User: The target is the bacterial large ribosomal subunit protein bL9: MRVILRTDVPKLGKTGEICEVSAGYARNFLLPQHLAYPATPGAEAKVADEQRIKQRRVEKEHRSLLELAGQLRDVSLTIAVTVGAQDQLYGSVNEREIVEALKQEYSIELEEKNLKLEEPIRQLGVYRVPVRLAENVESMVTVWVVKSDGQHQS

The starting minibinder is: SKARYERMKKLIVRMMESLQRMLEELERSGDDSPRARELKRQLRDLIDELARLKKEVIRAMKQQ

Predicted complex (target, then binder):
């Protein structure tokens, strides 16, 4: 007897899977406890349609992330900082400043967890900061840490 | 127009990158003469000025 699982059933399958089981197991356990429903031809067709729609959404989302990854490789951010002797920063540039600069300069919204900055930036210079958008979608942004205007005039 | 400002922004970035490459080459040379130190300072100042100009272009884009 073929059934469609409503929930994960240990040693049988996961939610939405079609399983072949004994009729007794279905009628005495799975169906009465609402763990599954009969896999009629109509129910199987509906599950197949839902899986196709889900797969198309996953593929579209993946393409959108790849496009964003390409855009990020062309990003060049400027973060102006106050420095002390020998161009050491009084503070640091971290993921928060980079996320804010991305939003301000490029209208790109990322989360801090997407940036793979090993340590806060404490020196002037140019940095290539890795970005992870998904497990299999990675990119980078270029960050220029420069002196604030007017720092040496006082 | 917005497209003009985008081109200006990209040009400024290319100029900054060119100046950065020159600065890095000079640093790799190991030349620590007073002339070399002055050139490095001038390159850094130009990069900083271009960075400020880029921010002005971005502000102008947002007011459009």

Where do they meet?

Reply: The binder's two helices lie against target strands carrying Ser76, Thr78 and Trp144 to Lys147, flanked by helical Gln104 to Tyr106 and a loop bearing Asp149. All structures and binding effects here come from computation, not measurement.

User: I'll give binder mutations, each round compared with the current lead. True or false: K9N with Q20K changes predicted binding very little.

Reply: False; it deteriorates sharply. Binder Lys9 only grazes target Glu105 and Tyr106, while Gln20 rests on target Val126 and Trp144. A charge may suit that nonpolar patch poorly, but the variant has no reliable pose, and either mutation could be responsible.

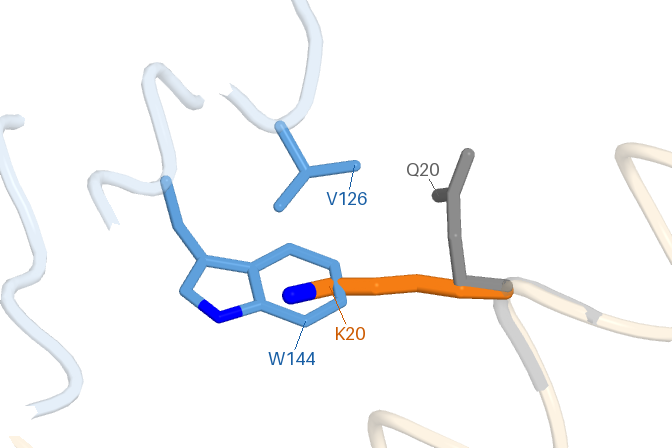
Q20K overlaid on the earlier pose near Val126 and Trp144, with the old side chain gray, the new orange and target residues blue. Here and below, any dashes link polar atoms that lie close in one sampled model; the text counts only contacts that most of the models share.

User: Does V13Q favor or disfavor binding?

Reply: It disfavors predicted binding. Valine and glutamine both pack against target Ser76, so the contacts don't explain the loss. This position may prefer a compact, nonpolar side chain.

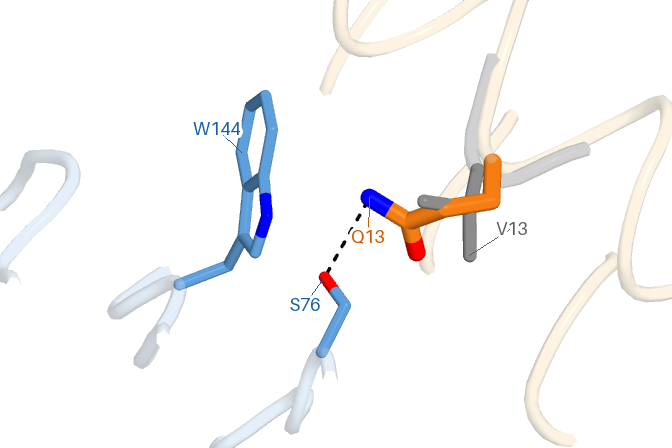
V13Q beside target Ser76 and Trp144.

User: How does predicted affinity change with M15Q?

Reply: It falls. Binder Met15 makes no lasting target contact, yet the variant cannot be placed confidently. Perhaps methionine supports the binder's own fold.

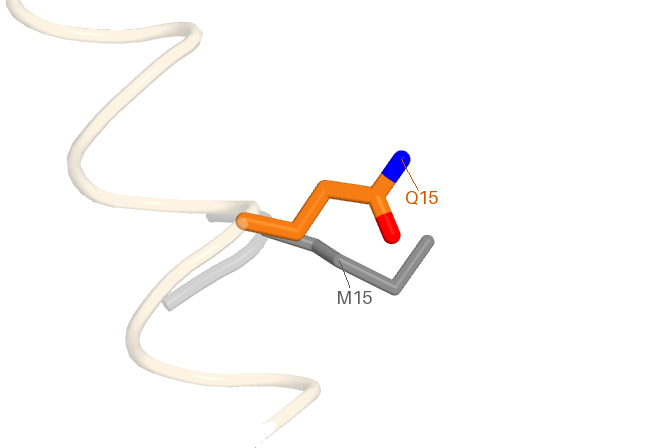
M15Q, with no target residue close enough to draw.

User: Are I47F, R52Q and K55H together harmful or helpful?

Reply: Very harmful, the prediction says. In the lead, Ile47 packs on target Trp144, Arg52 forms a salt bridge with Asp149, and Lys55 leans on Thr78. Glutamine gives up that charge pairing and the rings may fit badly, but without a trustworthy pose the cause is uncertain.

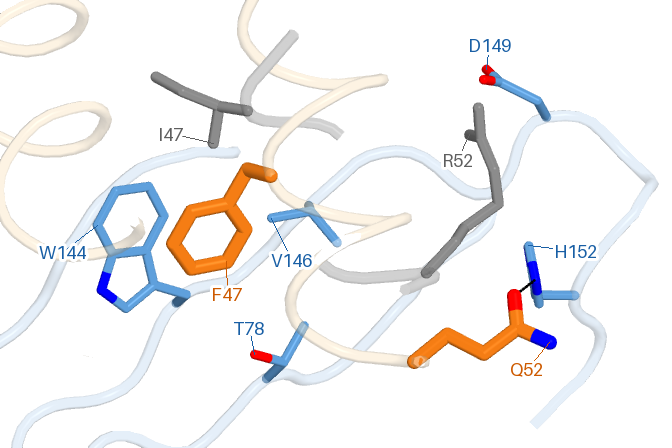
I47F and R52Q near target Thr78, Trp144, Val146 and Asp149.

User: Does the binder bind better with L46R and K62N?

Reply: No, predicted binding is about the same, so the lead stays. Position 46 makes no steady target contact either way. Lys62 hydrogen-bonds to target Gln104, whereas Asn62 bonds to Glu105's backbone. Elsewhere, binder Glu17 gains a salt bridge to target Arg128 while binder Lys54 loses its own to Glu105; such trades may cancel.

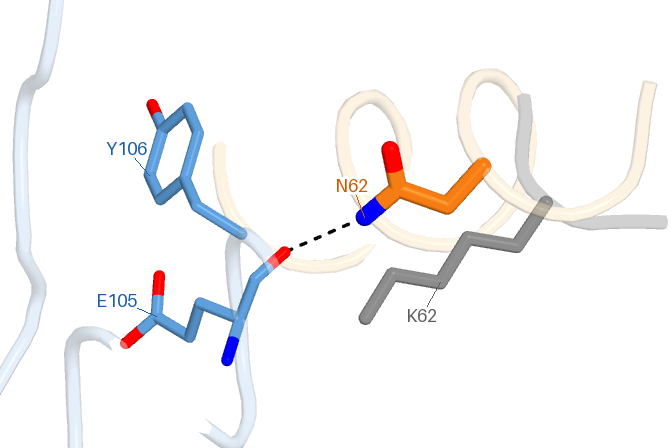
K62N near target Glu105 and Tyr106, with the old binder overlaid on the new pose.

User: True or false: E17D makes little difference.

Reply: False; predicted binding deteriorates. Aspartate keeps the charge and, like glutamate, only brushes target Trp144. The contacts offer no explanation, though aspartate generally stabilizes helices less well.

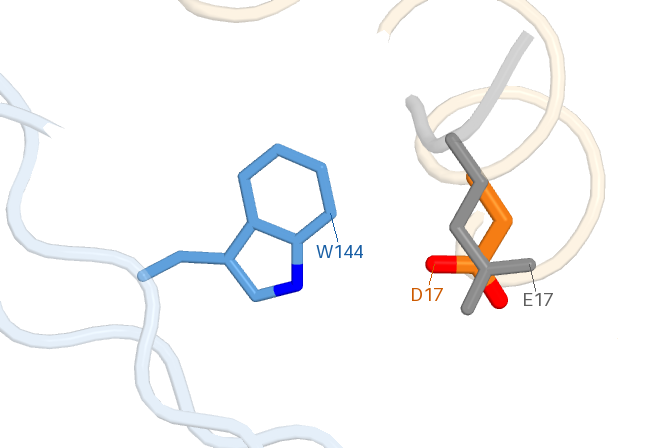
E17D beside target Trp144.

User: Do M16K and A51I favor or disfavor binding?

Reply: They strongly disfavor it in the prediction. Binder Met16 lies against target Trp144, and Ala51 against Val146. Burying a charge or crowding a tight spot could each hurt, but no dependable pose emerges to tell which.

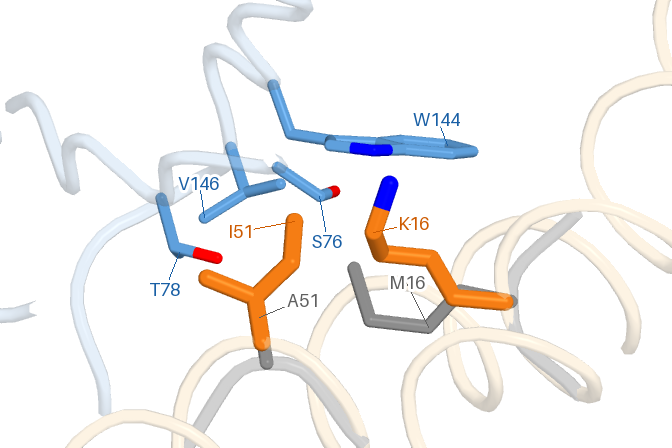
A51I and M16K overlaid on the earlier pose near target Ser76, Thr78, Trp144 and Val146.

User: Describe the change in predicted affinity from K9R and A51G.

Reply: It rises, and this becomes the current lead. Where lysine only grazed, Arg9 packs against target Tyr106 and hydrogen-bonds to it, as suits arginine's flat, polar tip. Gly51 gives up alanine's packing on Val146, but binder Asp48 now meets that residue, and Arg52 reaches Ser148 and Lys147's backbone. Removing the methyl may let the helix settle closer, though neither mutation is tested alone.

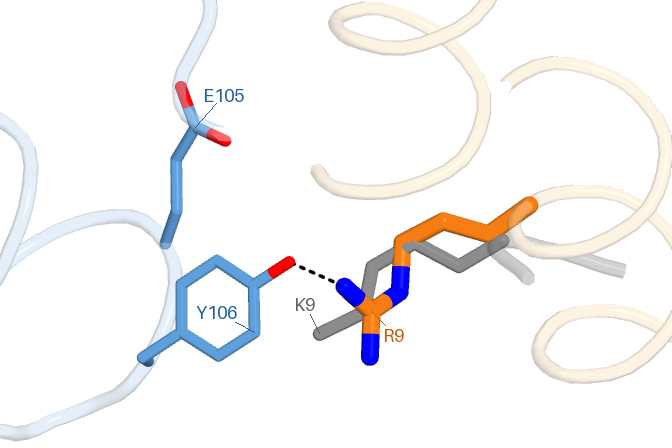
K9R beside target Glu105 and Tyr106.

User: Are V13I, E24D and I58V harmful or helpful?

Reply: Helpful, as modelled, and all three carry forward. Ile13 keeps valine's contact with target Ser76, Val58 keeps isoleucine's with Glu105, and position 24 still has no steady contact. Binder Glu17 now packs on Trp144. The fit may be subtly better, but no single mutation can take the credit.

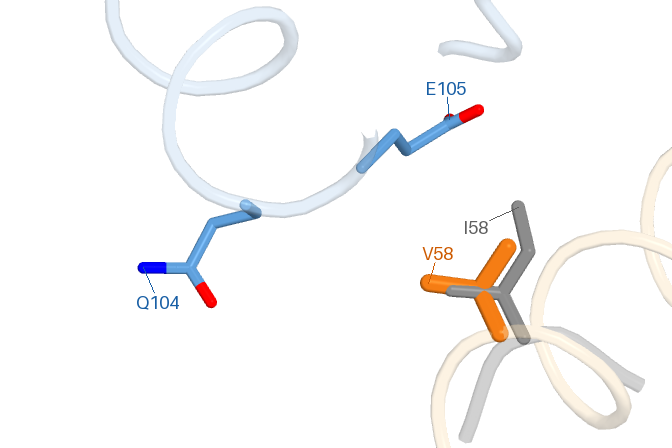
I58V beside target Gln104 and Glu105.

User: Does the binder bind better with K55L?

Reply: Yes, it is predicted to, and Leu55 joins the lead. Lysine touches target Thr78 and Ala80; leucine touches only Thr78. The gain probably comes from covering threonine's methyl group without bringing a charge out of water.

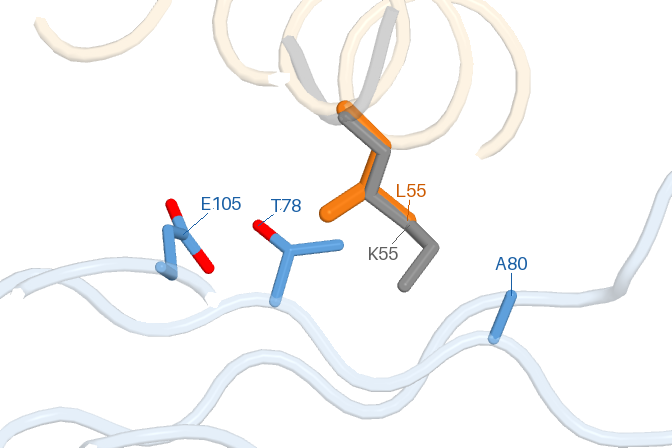
K55L near target Thr78, Ala80 and Glu105.

User: True or false: I13Y, E17V and Q20V together change little.

Reply: False; predicted binding deteriorates greatly. Binder Ile13 sits on target Ser76, while Glu17 and Gln20 lie against Trp144. Tyrosine may be too bulky and the valines too short, but the variant's placement is too uncertain to say.

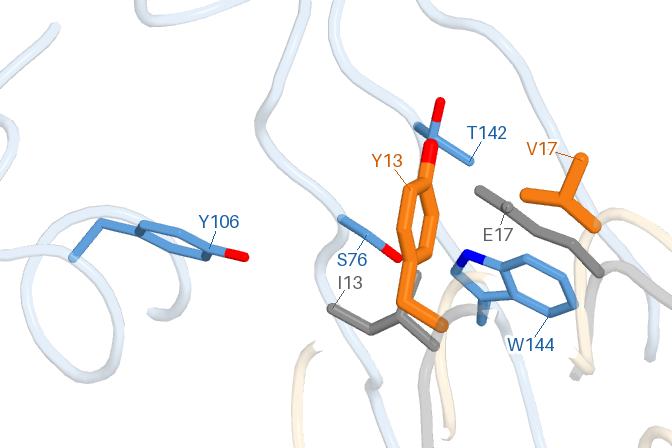
I13Y and E17V near target Ser76, Tyr106, Thr142 and Trp144.

User: Do R9L and D48Y favor or disfavor binding?

Reply: They disfavor predicted binding. Leu9 loses arginine's packing on target Tyr106 and its hydrogen bond, in this lead, to Glu105's backbone. Tyr48 still touches Val146 and Lys147 and adds Leu124, but drops aspartate's bond to Lys147's backbone. Binder Val58 also leaves Glu105. The added nonpolar contact apparently cannot repay these losses.

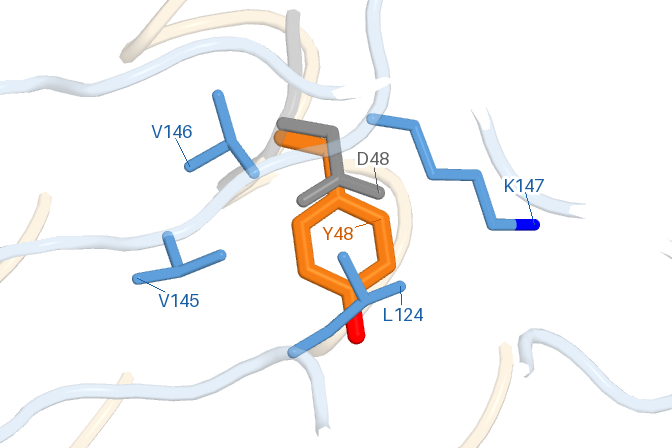
D48Y near target Leu124, Val145, Val146 and Lys147.

User: What happens to predicted affinity with M16R, D48N and R52K?

Reply: It falls steeply. Arg16 stays on target Trp144 and adds hydrogen bonds to Ser76 and Thr78, and Asn48 keeps aspartate's contacts. Lys52 loses arginine's bond to Lys147's backbone and its packing on Ser148 and Asp149. Burying a charge at 16 may cost more than its bonds return, though the other mutations could contribute.

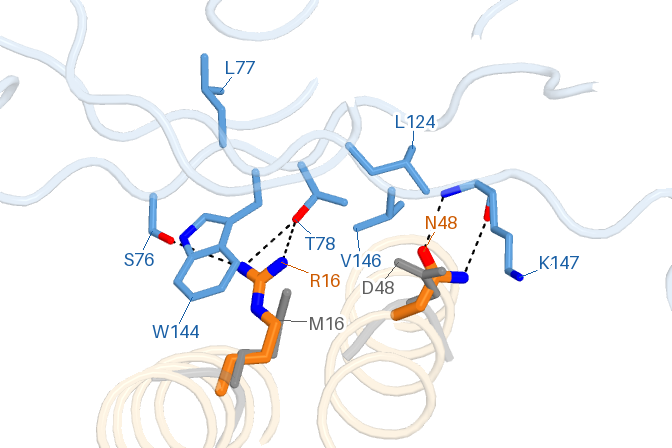
D48N and M16R near target Ser76, Thr78, Trp144, Val146 and Lys147.

User: Is D48E harmful or helpful?

Reply: Harmful, by prediction. Glutamate keeps the packing on target Val146 and Lys147 and the backbone hydrogen bond, and binder Lys62 even gains contact with Gln104. The contacts don't account for the decline; aspartate's shorter reach may simply fit better.

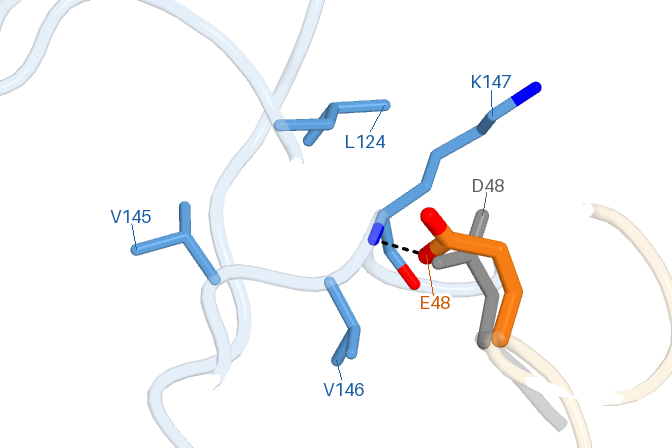
D48E near target Leu124, Val145, Val146 and Lys147.

User: Does the binder bind better with R9Y, M16V and G51L?

Reply: No, predicted binding is much worse. The mutations remove Arg9, which holds target Glu105 and Tyr106, shorten the side chain on Trp144, and add bulk where glycine skims Thr78. Any could matter, and no convincing pose results.

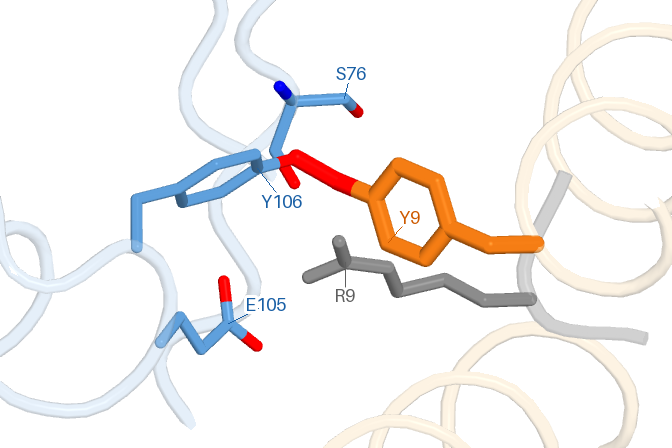
R9Y near target Ser76, Glu105 and Tyr106.

User: True or false: I47R, R52K and K62R change binding very little.

Reply: True, as computed, so the lead stays. Arg47 packs on target Trp144 as isoleucine does. Lys52 trades the bond to Lys147's backbone for a salt bridge with Asp149. Arg62, where lysine made only glancing contact, hydrogen-bonds to Ser107 and the backbones of Gln104 and Glu105. Gains and losses may balance, and R52K alone seems unlikely to explain the earlier steep fall.

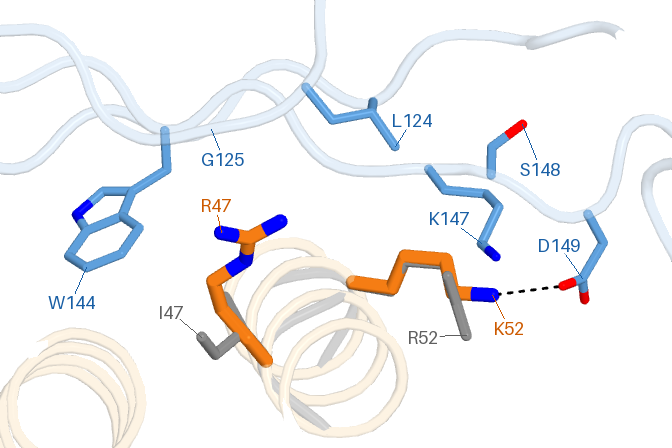
R52K and I47R near target Trp144, Lys147, Ser148 and Asp149.

User: Which design is best overall?

Reply: The one carrying K9R, V13I, E24D, A51G, K55L and I58V. It is predicted to bind far better than the start, with a confidently modelled interface.

Its sequence is: SKARYERMRKLIIRMMESLQRMLDELERSGDDSPRARELKRQLRDLIDELGRLKLEVVRAMKQQ

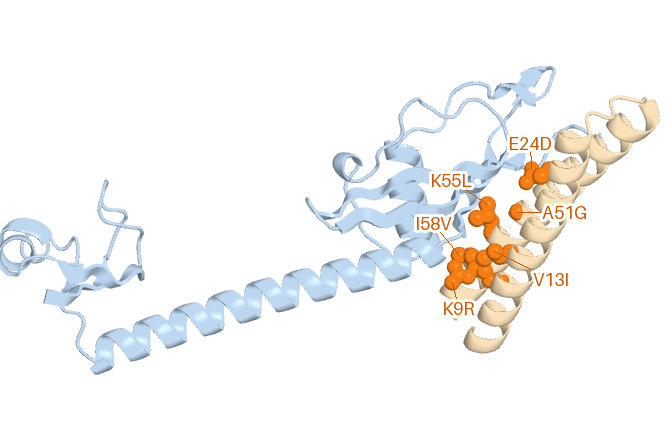
The final complex, with the target pale blue, the binder pale orange and side chains that differ from the start as orange spheres.

User: What does this target want from a binder?

Reply: The predictions favor covering target Trp144 with binder Met16, Glu17, Gln20 and a side chain with a nonpolar stretch at 47, such as isoleucine. They favor modest hydrophobic residues nearby: Ile13 on Ser76, Leu55 on Thr78 and Val58 on Glu105, with very little bulk at 51.

Polar contacts complete the interface. Binder Arg9 holds target Glu105 and Tyr106, Asp48 and Arg52 bond to Lys147's backbone, and Lys54, never varied, links Ser76, Thr78 and Glu105. Positions 46 and 62 appear more forgiving.

The clearest things to avoid are glutamine at 13 or 15, aspartate at 17 and glutamate at 48, each predicted to weaken binding alone. Replacing Met16 or Arg9, or putting a large residue at 51, also looks unfavorable, though only seen in combinations. Extra contacts do not by themselves bring better predicted binding.